User: The target is a PRC-barrel domain-containing protein from Deinococcus, possibly just one domain of it: MTQHDDNSPDLLEKLGDSNMMLSDPSDDVRGRKVVDTHGEMLGHVSALFIDKQGRKVRFLQVGAGGFLGLGEREFLVPIEDVSSTTRAEVHINHSRDHVIAAPPFDPELTTKYDREFFDPYYGYYGLAPYWAGRY

The starting design is a 69-residue minibinder: MEYYDVVLEKKTGEIYVFEYDEDEISEEEREYIINNSAKSQYDSGNFIDQLLIAESEEEAIEKFKELIK

A model of the two together, with the target as the first chain:
């Protein structure tokens, strides 16, 4: 807990790595199926990256399946790309192929989830980062 | 009788259960599930799922566990 509190409006934290809770518990979409803009399944939500200040989800981590030829690949999708959620599904505004072509992400090799890490994903999706307009 | 997506995350052992509204599932898919008891939607190294019909979340989990044995 204290390791994550000290330095950083700059770091996102995975939900469940500490006792931090989301400001809105209904935003916990872990396990739900992720469906692309064409209705095609991408995978399931395997992790959520949380802004510590607002306790809000900023990124989904999506585990994609072997039916895509991807094996054990994980992908990052910014929360701004979510068009809707149901009890069972998360729908996103881009195609499966678009998500797959994003900057590579390997959760086994990533040690720091700071703004510099996430910035290329905001650029790729054509979105202003959530910290834009903050100090 | 409701439709459920039951999902196992292998790395954690976590089981998730999600209820579908019927209009979220096509008539063809509903008929498939009825005729075959379940439909696997995702077959990967980290997740196993089954879309199935059950009377409750508890029953859905029980059916899921039997199917993946």

Where do they meet?

Expert: The binder's strands and loops lie against the target's Arg30 to Arg32, His44 and Ser46, the glycine-rich stretch around Gly65, and the loop from Thr86 to Glu89. Every structure and outcome here is a computed prediction, with no experimental measurement behind it. Each design mutates the incumbent, meaning the best binder so far.

User: What does V7L do?

Expert: Predicted affinity falls sharply. Val7, in the binder's first strand, rests against the target's His44, and with leucine there is no reliable pose. The longer side chain may not fit where compact valine does.

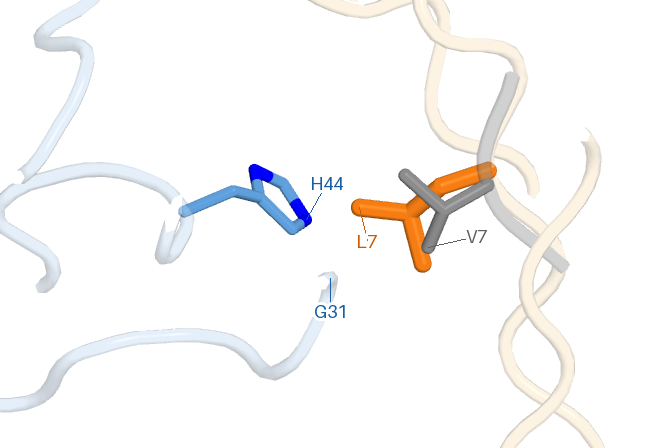
V7L overlaid on the earlier pose near target Gly31 and His44, with the old side chain gray, the new one orange and target residues blue. The close-ups each come from a single predicted structure, whose polar contacts are dashed; the text goes by what most predictions agree on, which may be fewer bonds.

User: What about E9T/E19R?

Expert: The pair is predicted to weaken binding, and the pose becomes uncertain. Binder Glu9 only grazes target Ser46, but Glu19, in the second strand, forms a salt bridge with target Arg87. Arginine would put like charges together, although the threonine may also contribute.

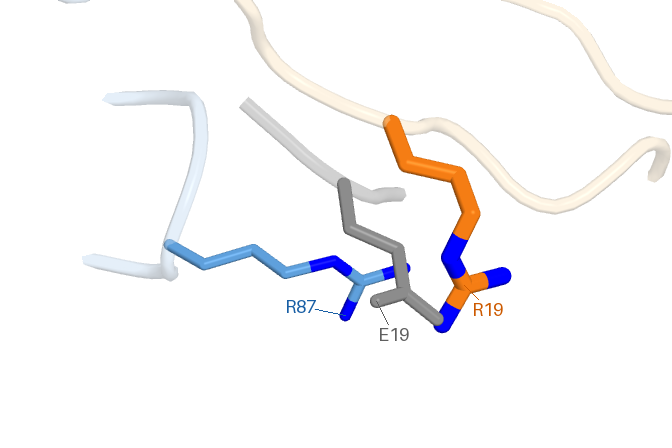
E19R beside target Arg87.

User: And F18E/Y42H?

Expert: Predicted affinity decreases greatly, with no dependable placement. The binder's Phe18 lies against target Gly31, Arg32, Arg87 and Ala88. Its Tyr42, in the third strand, touches target Met41, His44 and Phe67 and hydrogen-bonds to the Gly65 backbone. Both patches change at once, so neither mutation can be singled out.

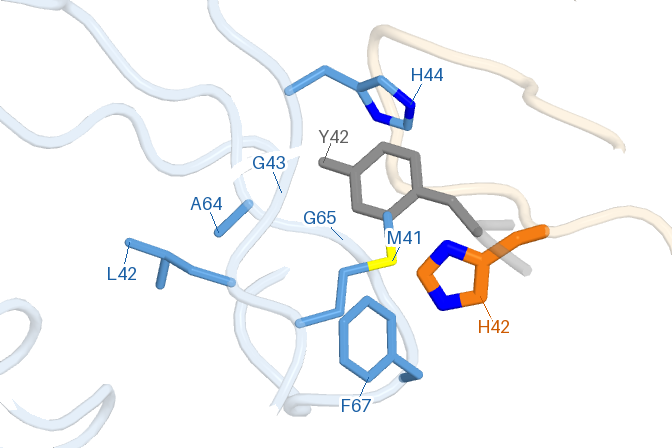
Y42H overlaid on the earlier pose near target Met41, His44, Gly65 and Phe67.

User: How does V7Y fare?

Expert: It is predicted to be very harmful. A large ring replaces the valine beside target His44, and the binder no longer docks convincingly. Together with leucine, this suggests little spare room.

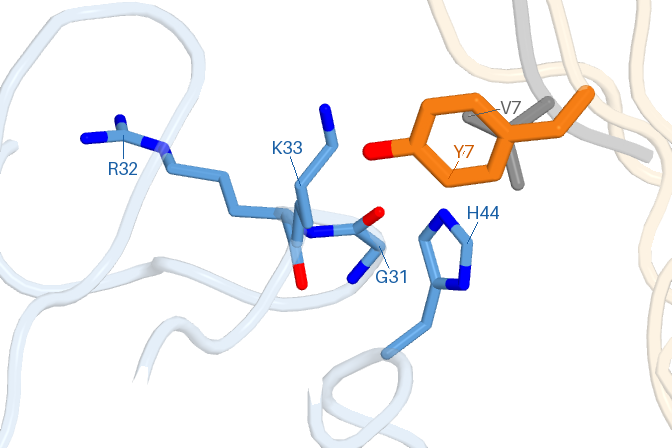
V7Y overlaid on the earlier pose near target Gly31, Lys33 and His44.

User: What happens with Y20K/D49N?

Expert: Predicted affinity drops steeply, leaving the arrangement unresolved. Binder Tyr20, in a loop, contacts target Ala88 and hydrogen-bonds to Glu89, while Asp49, in the fourth strand, hydrogen-bonds to target His44. Removing an acid and adding lysine may suit this arginine-bearing site poorly, but the effects are inseparable.

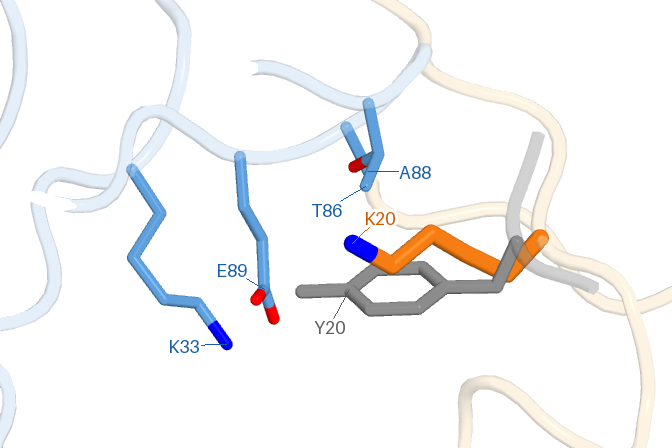
Y20K overlaid on the earlier pose near target Lys33, Ala88 and Glu89.

User: And D5N/N46L?

Expert: Predicted affinity increases, and this becomes the incumbent. The binder's loop residue Asn46 only brushes target Glu74, whereas leucine settles against Gly63, Ala64 and Glu72. Binder position 5 stays marginal, near target Lys33 and now His44. Meanwhile, binder Tyr42 and Ser44 loosen from target Phe67 and Gly65, respectively. Covering small residues with a nonpolar side chain plausibly helps, though leucine is not tested alone.

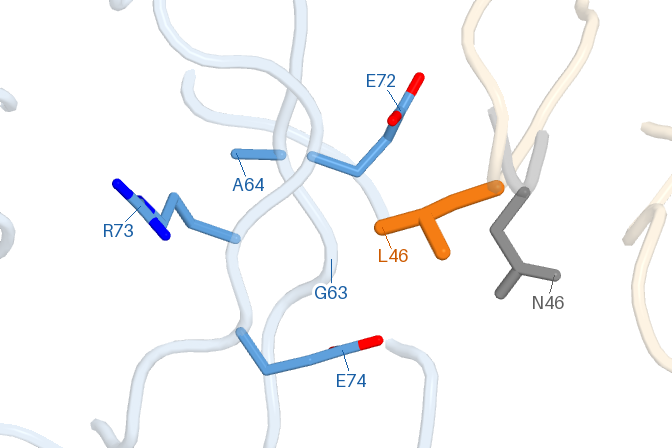
N46L near target Gly63, Ala64, Glu72 and Glu74.

User: What does N5H/S44N do?

Expert: It is predicted to weaken binding greatly, and no clear pose emerges. Binder Asn5 only skims target Lys33 and His44, as binder Ser44 does Gly65 and Glu72. Such light contacts do not explain the loss.

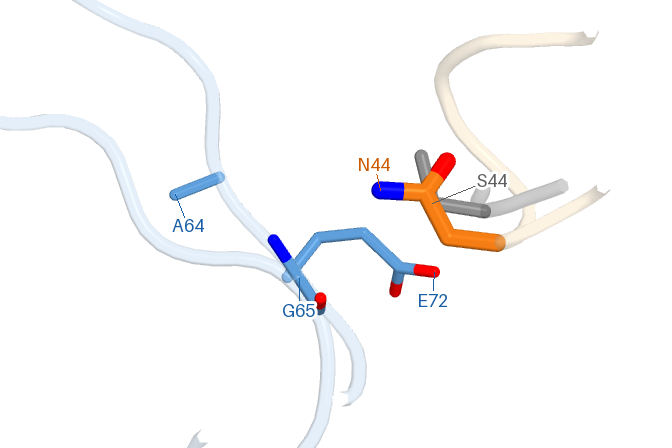
S44N overlaid on the earlier pose near target Ala64, Gly65 and Glu72.

User: How about V7T/E19L?

Expert: Predicted affinity falls a long way, without a trustworthy pose. Threonine keeps valine's shape but brings a hydroxyl toward target His44, and leucine cannot form Glu19's salt bridge with target Arg87. Either could matter.

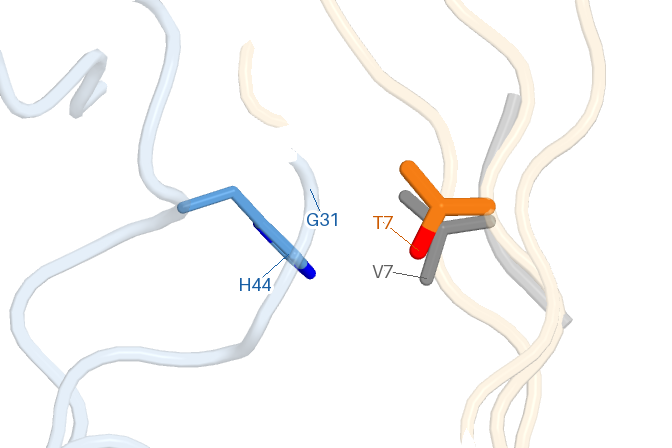
V7T overlaid on the earlier pose near target Gly31 and His44.

User: And Y16N/F47S?

Expert: The combination is predicted to be strongly harmful, and docking is uncertain. In the binder's strands, Tyr16 covers target Arg30 and Gly31, and Phe47 covers target His44 and Ser46. Small polar replacements probably cannot supply the broad surfaces of those rings.

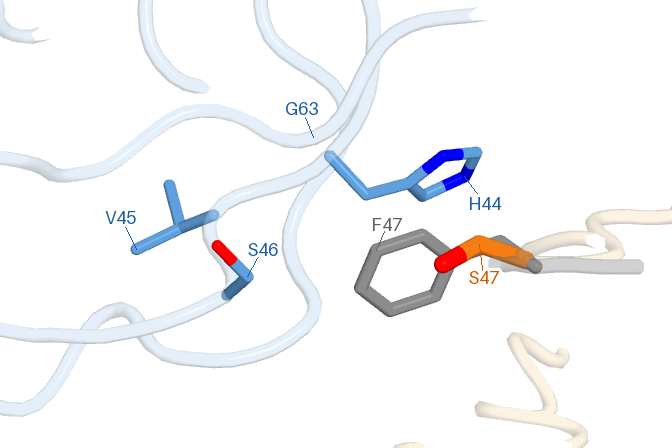
F47S overlaid on the earlier pose near target His44 and Ser46.

User: What about E9H/Y42W?

Expert: Predicted affinity decreases. Binder His9 grazes target Ser46 just as glutamate does. Trp42 makes no lasting contact, giving up tyrosine's packing on target Met41 and His44 and its hydrogen bond to the Gly65 backbone. Binder Ser44 regains Gly65, but apparently cannot compensate. The contacts point toward tryptophan, without isolating it.

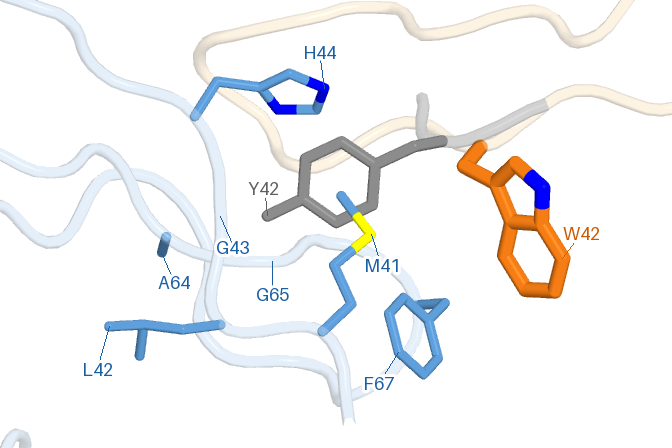
Y42W near target Met41, His44 and Gly65.

User: What does Y16E do?

Expert: Predicted affinity plunges, and the binder finds no convincing position. Glutamate might seem a natural partner for target Arg30, but the tyrosine ring lying across Arg30 and Gly31 appears more valuable than a complementary charge.

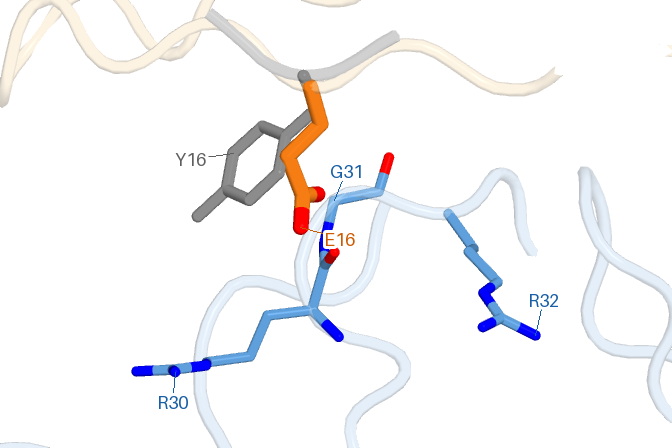
Y16E overlaid on the earlier pose near target Arg30 and Gly31.

User: And F18P?

Expert: It is predicted to weaken binding severely, with no reliable pose. Proline removes the ring bridging the target's Gly31 and Arg32 to its Arg87 and Ala88. Lacking a backbone NH, it may also disrupt the binder's second strand.

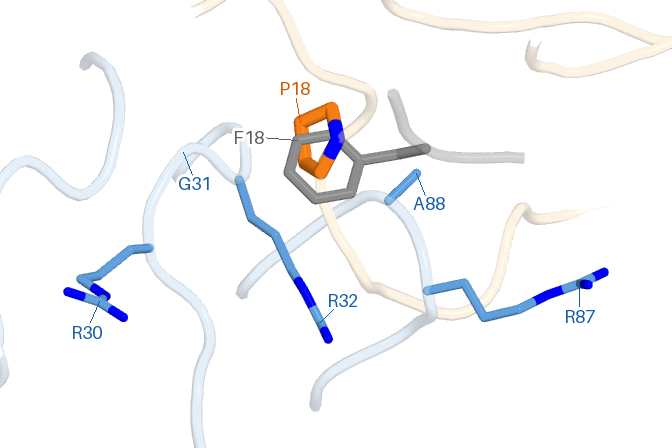
F18P overlaid on the earlier pose near target Gly31, Arg32, Arg87 and Ala88.

User: What if it is F18P/S44D?

Expert: Predicted affinity again falls greatly, and the placement stays doubtful. Aspartate replaces a binder serine that skims target Gly65 and Glu72, but proline alone already produces a large loss, so little can be learned about it.

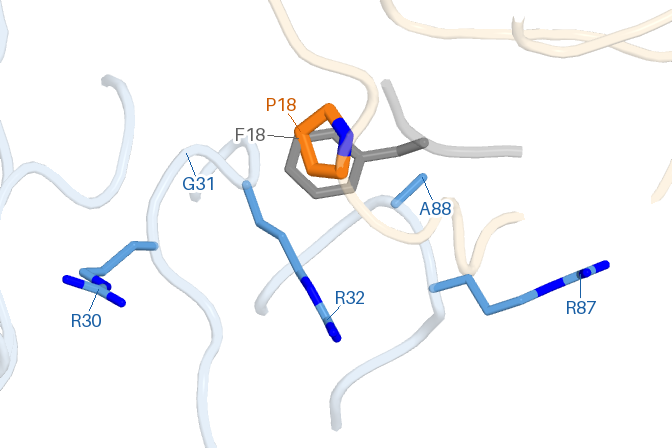
F18P from the double mutant, overlaid on the earlier pose near target Gly31, Arg32, Arg87 and Ala88.

User: How does F18Y/D49Y fare?

Expert: It is predicted to be very harmful, leaving no settled pose. Tyr18 adds a hydroxyl where phenylalanine nestles by target Gly31 and Ala88, and Tyr49 replaces the carboxylate bonded to target His44 with a bulky ring. Crowding at either spot is possible.

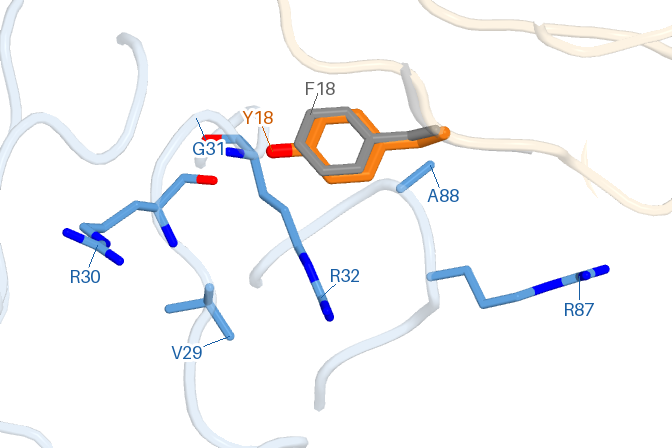
F18Y overlaid on the earlier pose near target Gly31, Arg32, Arg87 and Ala88.

User: And Y42D?

Expert: Predicted affinity rises, making this the incumbent. Binder Asp42 retains the contacts with target Met41 and His44, packs against Gly65, and hydrogen-bonds to the backbone of Gly66 instead of Gly65. A short carboxylate probably suits the accessible backbone of these glycines. Binder Tyr20 also gains a hydrogen bond to target Lys33.

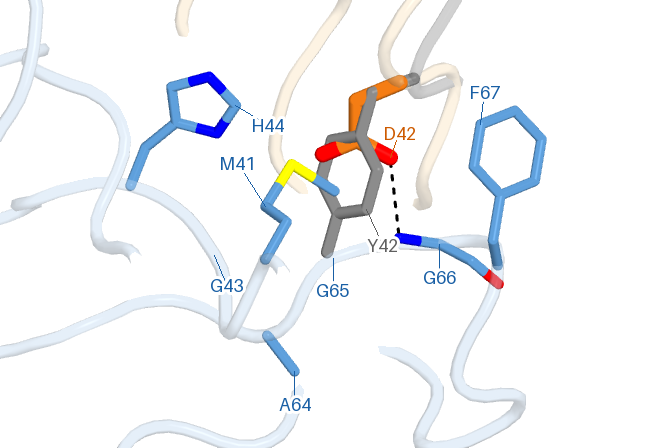
Y42D near target Met41, His44, Gly65 and Gly66.

User: What does Y20L do?

Expert: Predicted affinity falls. Leucine cannot make tyrosine's hydrogen bonds to target Lys33 and Glu89, and only brushes Ala88. Binder Asn5 now reaches Ala88, but Glu19 loses its packing and salt bridge with target Arg87, and Glu24 its packing on target Thr86. This edge of the interface seems to loosen.

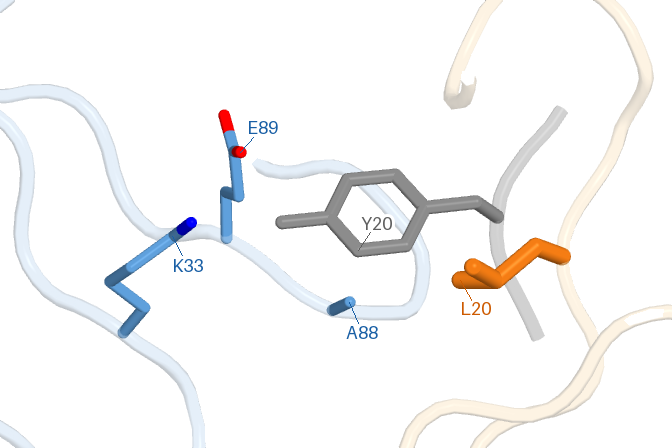
Y20L near target Lys33, Ala88 and Glu89.

User: And Y20L/E29D?

Expert: The pair is predicted to strengthen binding, and becomes the incumbent. Leu20 again gives up tyrosine's hydrogen bonds, only grazing target Arg87 and Ala88. Binder Asn5 packs on Ala88, Glu19 trades its side-chain contacts with Arg87 for a backbone hydrogen bond, and Glu24 loses its hydrogen bond to target Thr86.

Since Y20L alone is unfavorable, E29D makes the difference in this background. Yet position 29, in the binder's first helix, has no persistent target contact with either side chain. The effect may be indirect, and the contacts do not account for it.

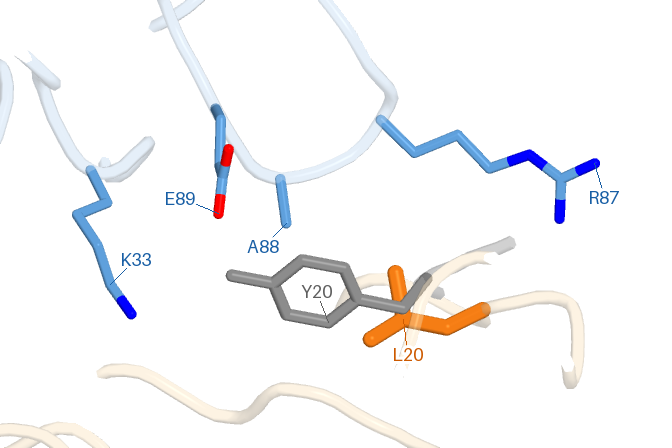
Y20L from the double mutant, near target Lys33, Arg87, Ala88 and Glu89.

User: What about D42F?

Expert: Predicted affinity decreases sharply. Phenylalanine touches target Met41, Gly43, His44 and Phe67, while binder Leu46 and Phe47 gain contacts with target Ala64 and Gly63, respectively. However, the packing on Gly65 and the hydrogen bond to Gly66 disappear. Added nonpolar contact apparently cannot replace a polar hold on that backbone.

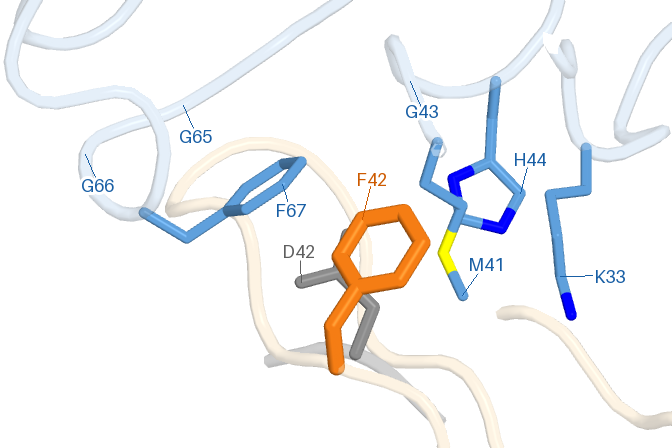
D42F near target Met41, His44, Gly66 and Phe67.

User: Which design is best overall?

Expert: The one carrying D5N/Y20L/E29D/Y42D/N46L: MEYYNVVLEKKTGEIYVFELDEDEISEEDREYIINNSAKSQDDSGLFIDQLLIAESEEEAIEKFKELIK

Its predicted affinity is far above the starting design's, and its interface is modelled with confidence. It also shows salt bridges from binder Lys11 to target Glu72 and from binder Asp21 and Glu24 to target Arg87, plus a hydrogen bond from binder Gln41 to target Lys33.

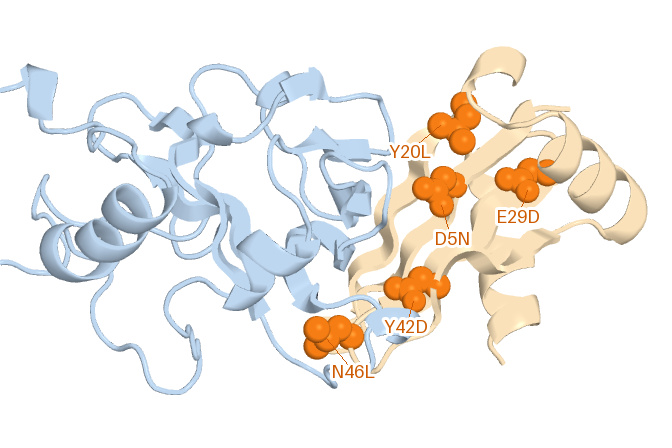
The final complex, with the target pale blue, the binder pale orange and side chains that differ from the start as orange spheres.

User: So what does this target want from a binder?

Expert: The predictions favor surrounding target His44 with a compact valine at binder position 7, phenylalanine at 47 and aspartate at 49, though the last two are only changed in pairs. They favor the rings of binder Tyr16 and Phe18 across the target's Arg30 to Arg32, with acids near Arg87. At the target's glycine-rich stretch, they prefer a short hydrogen-bond acceptor at binder position 42 and, less certainly, leucine at 46. Binder Leu20 is favored only alongside Asp29.

They argue against extra bulk at binder position 7, glutamate at 16, proline at 18, and rings at 42 that give up the hydrogen bond to the target's backbone.